# A nanobody against a zinc-ribbon domain-containing protein

The target, from Atribacterota: MVLEGEVLKNYWNIFRLKMHLRSLIGEKDQGFLSLGKKAFQLIHDKELEREDLKENVQEILSIEDEIDQVREALHREMGQPPRKQCQSCGKYIDTYARYCPHCGNIQERSKSE

The starting nanobody: QVQLQESGGGLVQAGGSLRLSCAASGQSVSRLYIGWFRQAPGKEREFVALITWGDRFPYYADSVQGRFTISRDNAETTVYLQMNSLKPEDTAVYYCAADRYLNLYDPNGYDYWGQGTQVTVSS

Backbone model:
Amino acid sequence: MVLEGEVLKNYWNIFRLKMHLRSLIGEKDQGFLSLGKKAFQLIHDKELEREDLKENVQEILSIEDEIDQVREALHREMGQPPRKQCQSCGKYIDTYARYCPHCGNIQERSKSE
Amino acid sequence: QVQLQESGGGLVQAGGSLRLSCAASGQSVSRLYIGWFRQAPGKEREFVALITWGDRFPYYADSVQGRFTISRDNAETTVYLQMNSLKPEDTAVYYCAADRYLNLYDPNGYDYWGQGTQVTVSS
Repeated sequence: MVLEGEVLKNYWNIFRLKMHLRSLIGEKDQGFLSLGKKAFQLIHDKELEREDLKENVQEILSIEDEIDQVREALHREMGQPPRKQCQSCGKYIDTYARYCPHCGNIQERSKSE
Repeated sequence: QVQLQESGGGLVQAGGSLRLSCAASGQSVSRLYIGWFRQAPGKEREFVALITWGDRFPYYADSVQGRFTISRDNAETTVYLQMNSLKPEDTAVYYCAADRYLNLYDPNGYDYWGQGTQVTVSS
């Protein structure tokens, strides 16, 4: 199969996005591993406080935000209809969704804009 | 609420190097996708490179792959474009651009723009 012009460019966009997504998933896995090691040690030492893990959790949430961005970019490059972001959690959801399937929050209706 | 300031442009001979800088200031600039576009006279603005804020992952246009390197400082407020092995066809005004969403190659997907810096590569 021979790729020409715009088709070849689109193929490389998809390839780069997929490689980036794989890298981010690996980083998320490392974040959970680091979180688990830290939590295990703190519990073993009977020193765990809620604030001790806050930074680890925020880092993982930030990686998930970027995963969502890469997935939406990939979705667009594959010719899928655009989606919207949940007003509460920021994850991409169907344009007409009234509730976010990820966090459950209600989505405000668009005013004629 | 976000301002972008480019620097580092100039005149260089073919085969030479330049380093462009884009300083971002304003609210939440550490969470911006920041990149570079360029526009030669009579041509449309074209994508050059983009770096992500999370894992600092770079995207490059095919025409600059292997010659240009985009990077981002630890404070995530300054993005650099190292341009090596410059060719006359790299001559253009280079614009720093940023957005809160990953839009890759589409200049219409970027909300924030710098004023541009001229790069001229002579034969």

The site is a mostly helical surface. The binder's CDR2 loop lies across target H20 and E66, CDR1 reaches S62 and D65, and CDR3 runs from N13 to R76. Numbering is sequential along each chain, not by an antibody scheme.

The structures and binding effects here, however plausible, are computed rather than measured. Each variant makes one swap in the parent, the best design so far.

## Y105L

Q: How does Y105L, in CDR3, fare against the parent?

A: It is predicted to fare worse. Tyrosine rests against target N13 and hydrogen-bonds to N13 and R16. Leucine lacks both ring and hydroxyl, and the variant has no reliable placement on the target.

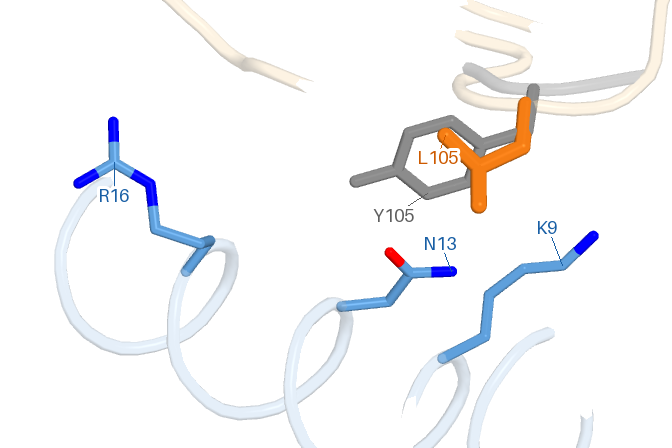
Y105L beside target K9, N13 and R16, with the old side chain gray, the new one orange and target residues blue. Here and below, any dashes link polar atoms that lie close in one sampled model; the text follows the consensus of the predictions, so the two can differ.

## T52I

Q: Is T52I, in CDR2, predicted to bind tighter, looser or the same?

A: Much looser. Threonine touches target H20 and hydrogen-bonds to E66. No trustworthy complex emerges with isoleucine, perhaps because it puts a larger, oily group beside that carboxylate.

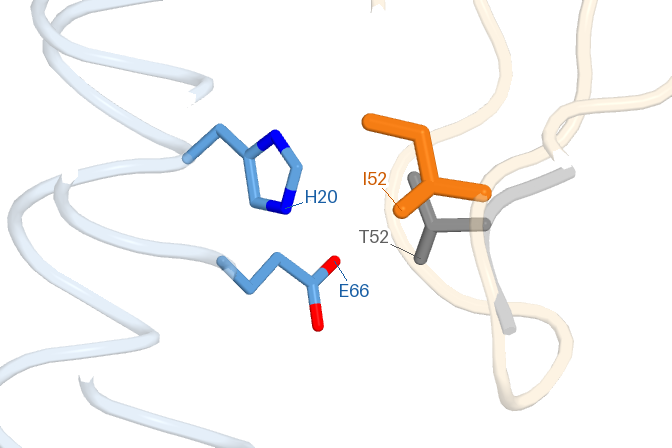
T52I beside target H20 and E66.

## G54A

Q: So if I introduce G54A in CDR2, does predicted binding go down?

A: No, it goes up. Alanine keeps glycine's backbone hydrogen bond to target E66 and adds contact with S62 and E66, suggesting that the methyl fills a small gap. Binder Y33 also gains a hydrogen bond to E66. G54A joins the parent.

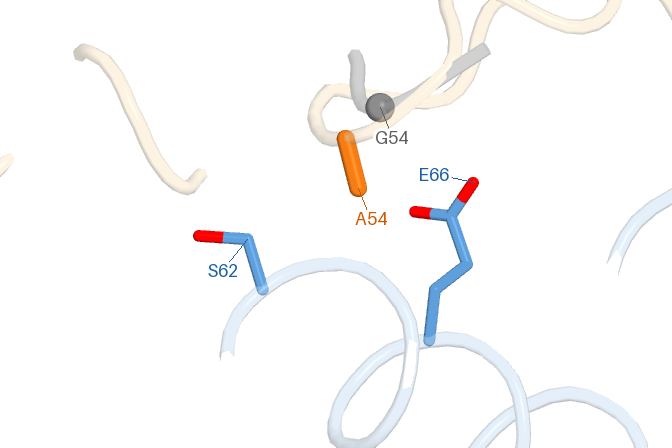
G54A beside target S62 and E66.

## D55H

Q: Where does the model place D55H, in CDR2, relative to the parent?

A: Below it. Histidine removes a negative charge near target E27 and E66 and touches L24 and E27. But aspartate's hydrogen bond to H20 and backbone bond to E66 disappear, as does binder Y33's bond to E66. These losses may outweigh a bond gained between binder Y105 and target R16.

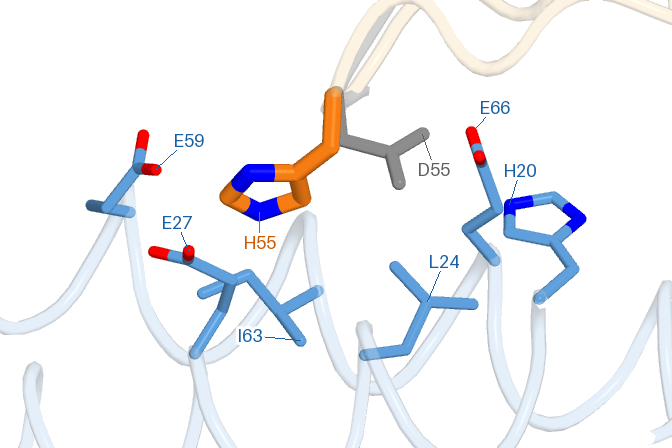
D55H among target H20, L24, E27, E59, I63 and E66.

## A54N

Q: How does A54N compare with the parent?

A: It is predicted to do worse. Asparagine keeps the backbone bond to target E66 but trades contact with S62 and E66 for I63. Binder Y101 gains contact with target Q69, while binder Y33 and T52 each lose an interaction with E66. The larger side chain probably crowds the loop.

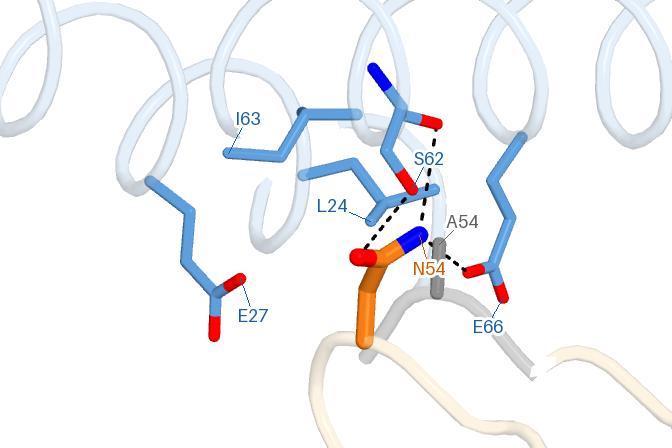
A54N among target L24, E27, S62, I63 and E66.

## D55N

Q: What is the predicted verdict on D55N?

A: About the same binding, so D55 stays. Asparagine sheds the charge, keeps the bonds to target H20 and E66, and adds bonds to S23 and E27. Other gains and losses include binder Y105 losing its bond to target N13. Aspartate's shape and bonding seem to matter more than its charge.

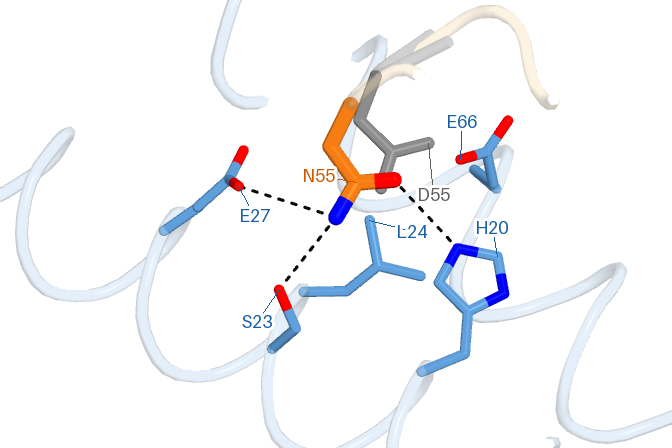
D55N among target H20, S23, L24, E27 and E66.

## L104I

Q: If I make L104I in CDR3, does predicted binding drop?

A: No, it rises, and L104I is carried forward. Leucine lies against target L17, whereas isoleucine only grazes it, and binder Y105 gains contact with target E77. The contacts do not clearly explain the improvement.

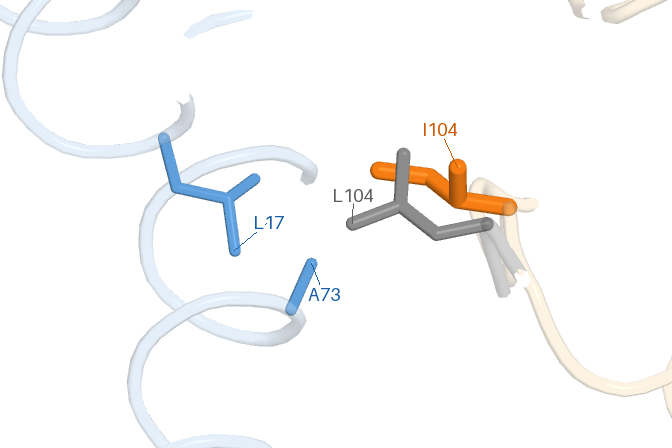
L104I beside target L17 and A73.

## R31L

Q: Where is R31L, in CDR1, expected to land?

A: Below the parent. Arginine forms a salt bridge with target D65 and a hydrogen bond to S62. Leucine's side chain can form neither and makes no lasting contact, which likely explains the drop.

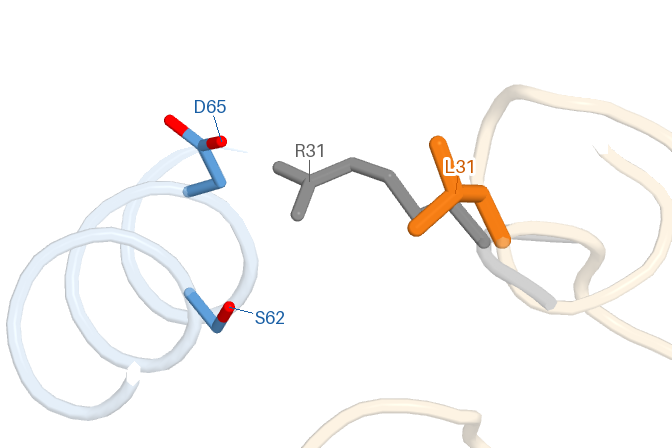
R31L beside target S62 and D65.

## L102V

Q: How does L102V, in CDR3, fare?

A: Far worse, by prediction. Leucine nestles against target Q69 and V70 while its backbone bonds to Q69 and R76. The valine variant cannot be placed with confidence. Being shorter and branched nearer the backbone, valine may miss that surface or distort the loop.

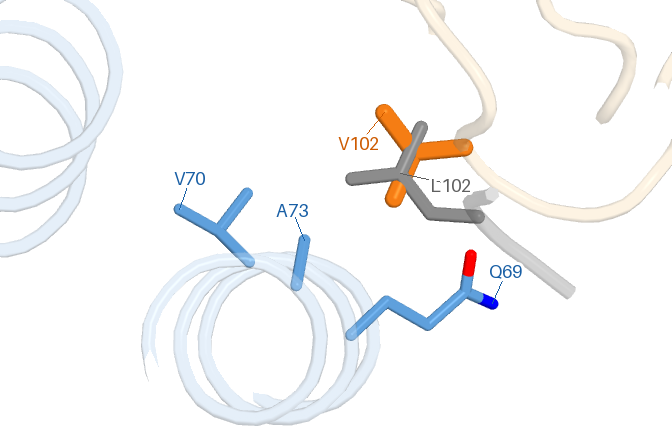
L102V beside target Q69, V70 and A73.

## Y105K

Q: Is modelled binding tighter, looser or unchanged with Y105K?

A: Looser. Lysine keeps the hydrogen bond to target N13 but loses tyrosine's close fit against N13 and E77, and binder Y33 loses its bond to target E66. Together with Y105L, this suggests that the broad ring matters.

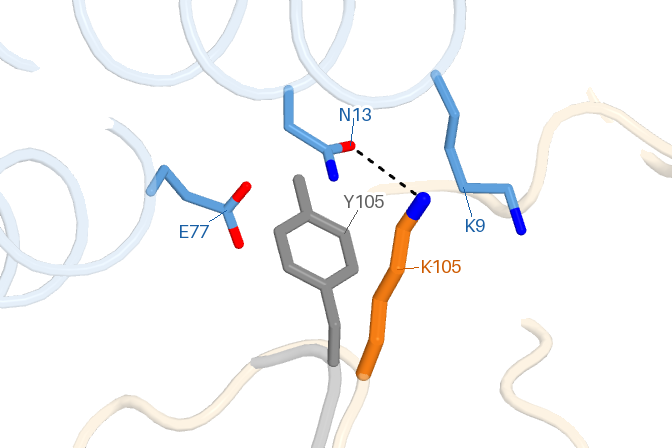
Y105K beside target K9, N13 and E77.

## F57Y

Q: So does F57Y, in CDR2, lower predicted binding?

A: No, it holds about steady, and F57 stays. Phenylalanine touches target R16 and H20, tyrosine only H20, and the added hydroxyl finds no partner. Binder A54 gains contact with target S62, while binder R31 and Y105 each lose a hydrogen bond.

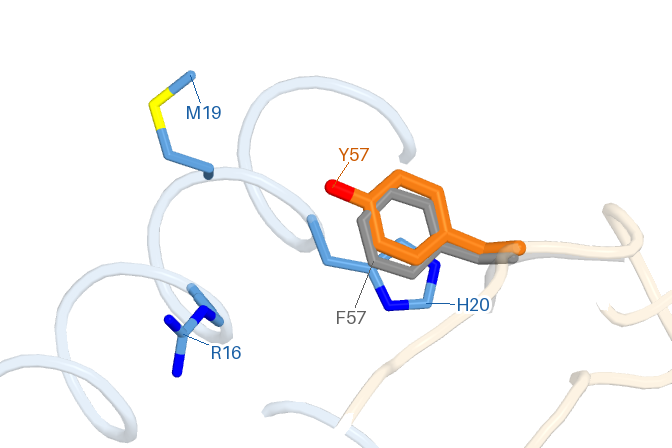
F57Y beside target R16, M19 and H20.

## S28T

Q: Where does the prediction put S28T, in CDR1?

A: On par with the parent, which keeps S28. Neither residue makes a persistent contact with the target, so the extra methyl presumably has little to affect.

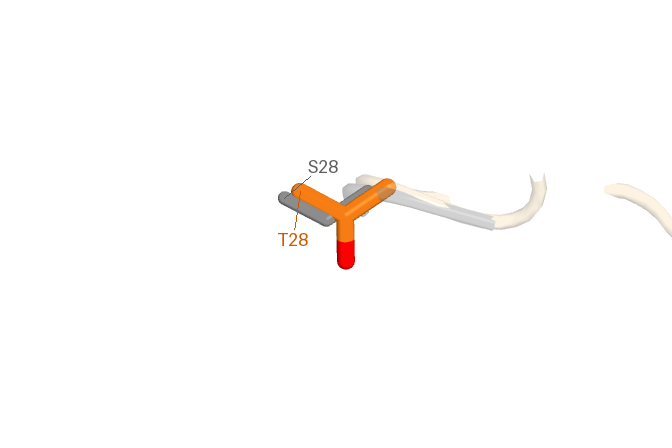
S28T, with no target residue near enough to be drawn.

## T52H

Q: How does T52H measure up to the parent?

A: It is predicted to be far worse. Threonine fits against target E66 and hydrogen-bonds to it, while histidine yields no dependable complex. Both oily and polar replacements have now done badly, suggesting little room for anything larger.

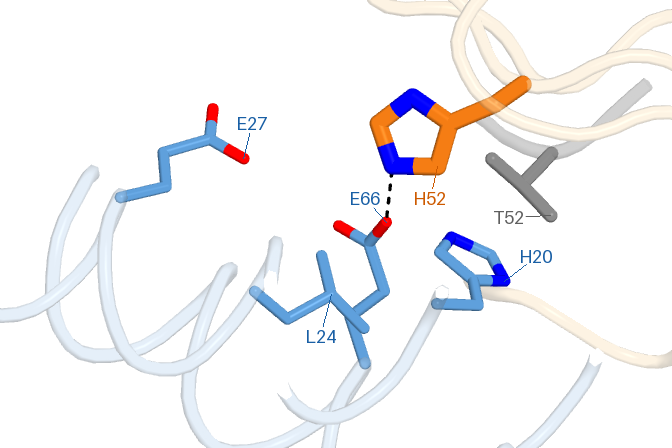
T52H among target H20, L24, E27 and E66.

## Y59H

Q: What is the computed verdict on binding for Y59H, in CDR2?

A: Much looser. Tyrosine spans target R16, L17 and H20 and hydrogen-bonds to H20. Histidine leaves the binding arrangement uncertain, plausibly because its smaller ring cannot both cover that patch and reach H20.

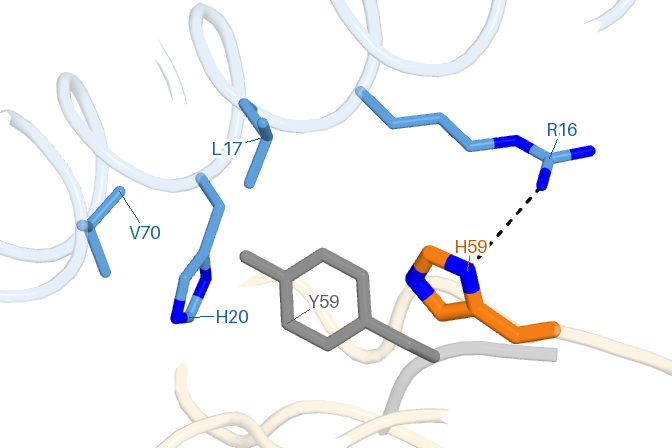
Y59H among target R16, L17, H20 and V70.

## A54N alongside I104

Q: If I introduce A54N now that the parent carries I104, does predicted binding fall?

A: Yes, steeply. Alanine's backbone bond and snug contact with target E66 give way to glancing contacts with S62, I63 and E66. Binder R31 and W53 both lose their hold on target S62. Again, asparagine appears too large.

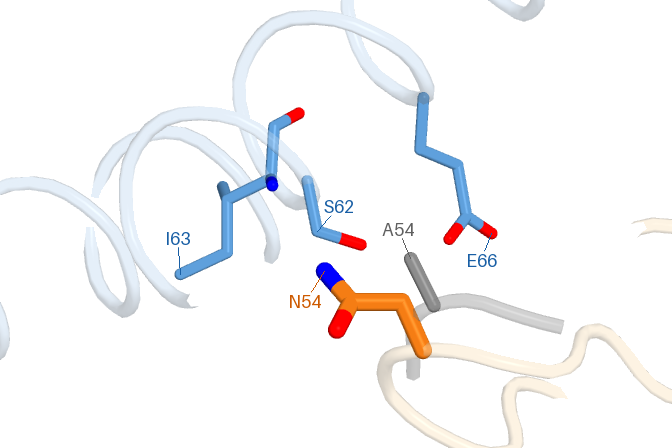
A54N beside target S62, I63 and E66.

## Y101N

Q: Where is Y101N, in CDR3, predicted to land?

A: Above the parent. Tyrosine only leans on target Q69 and Q85, whereas asparagine hydrogen-bonds to both, as befits an amide facing two other amides. Binder L102 also gains contact with target A73, and binder N103 bonds to target R76. Y101N is kept.

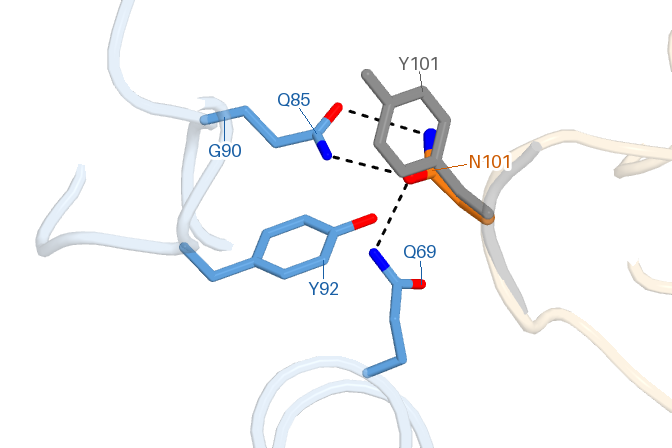
Y101N among target Q69, Q85, G90 and Y92.

## F57T

Q: How does F57T fare against the parent?

A: Far worse in the prediction. Phenylalanine lies against target H20, and with threonine no credible placement is found. A small polar side chain probably cannot replace that ring contact.

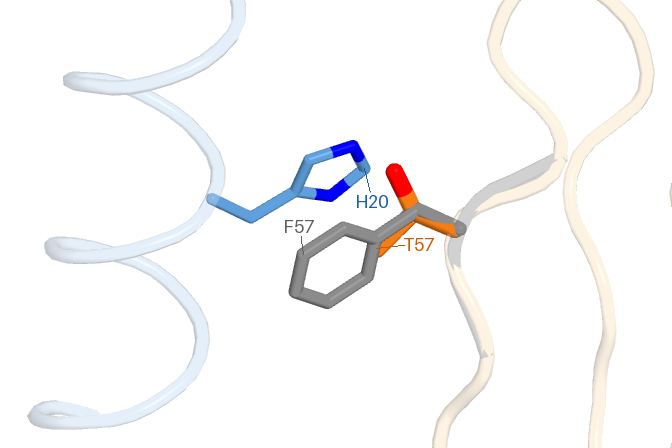
F57T beside target H20, with the variant laid onto the earlier design's pose.

## N101F

Q: Is N101F expected to bind tighter, looser or the same?

A: Looser. Phenylalanine touches target Q85 but loses asparagine's hydrogen bonds to Q69 and Q85. With both aromatic residues trailing asparagine, those bonds look like its advantage.

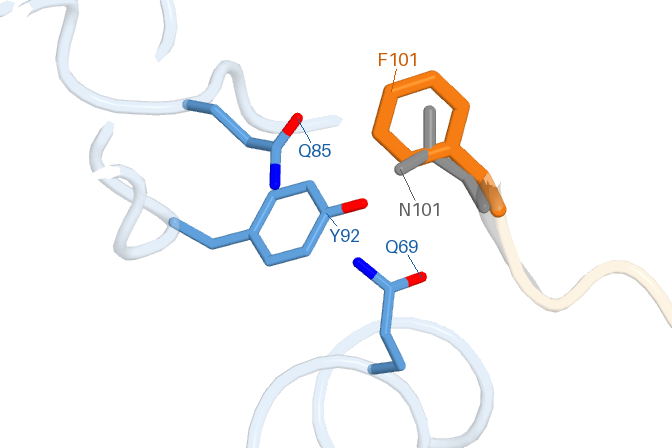
N101F beside target Q69, Q85 and Y92.

## F57Y alongside N101

Q: If I introduce F57Y now that the parent carries N101, does predicted binding go down?

A: Yes, sharply. The binder shifts on the target, the ring leaves target H20 and only brushes R16, and binder L102 loses contact with target A73. The contacts do not reveal why this swap was tolerated earlier, but its effect appears to depend on the parent.

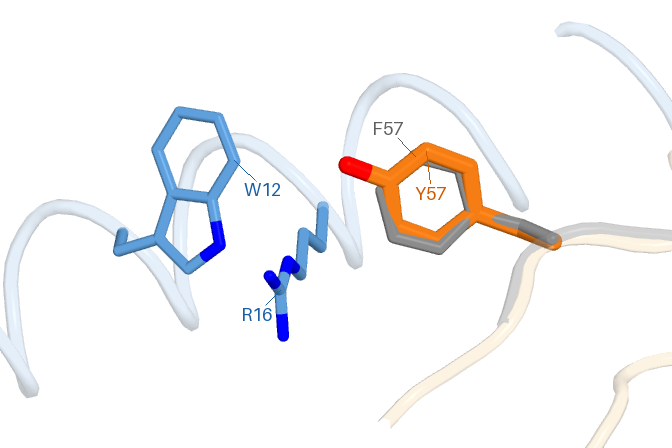
F57Y beside target W12 and R16, with the old binder laid onto the new pose.

## The design with G54A, Y101N and L104I

The best design carries these three swaps. It is predicted to bind far better than the start, with a confidently modelled interface.

Its sequence: QVQLQESGGGLVQAGGSLRLSCAASGQSVSRLYIGWFRQAPGKEREFVALITWADRFPYYADSVQGRFTISRDNAETTVYLQMNSLKPEDTAVYYCAADRNLNIYDPNGYDYWGQGTQVTVSS

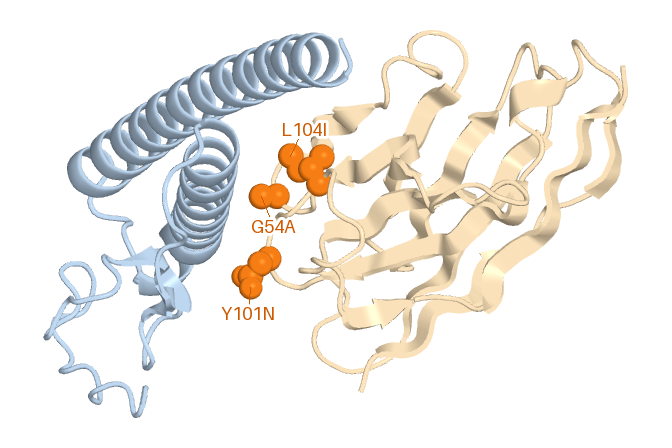
The final complex, with the target pale blue, the binder pale orange and the changed side chains as orange spheres.

## What this target wants

Around target E66, the predictions favor small binder residues: threonine at 52 for its hydrogen bond and alanine at 54 for a close fit. Around target H20, they favor phenylalanine at 57, tyrosine at 59, and aspartate or asparagine at 55. Arginine at binder position 31 pairs with target D65. Binder Y33 bonds to target E66 and binder D62 pairs with target R16, though neither binder position was varied.

In CDR3, they favor asparagine at 101 to bridge target Q69 and Q85, leucine at 102 against Q69, V70 and A73, isoleucine at 104 near L17, and tyrosine at 105 against N13 and E77.

They argue against adding bulk at binder positions 52, 54 or 55, shortening 102, removing the charge at 31, putting an aromatic ring at 101, or replacing the rings at 57, 59 and 105. Even tyrosine at 57 is risky, since a swap that is neutral in one parent can be costly in another.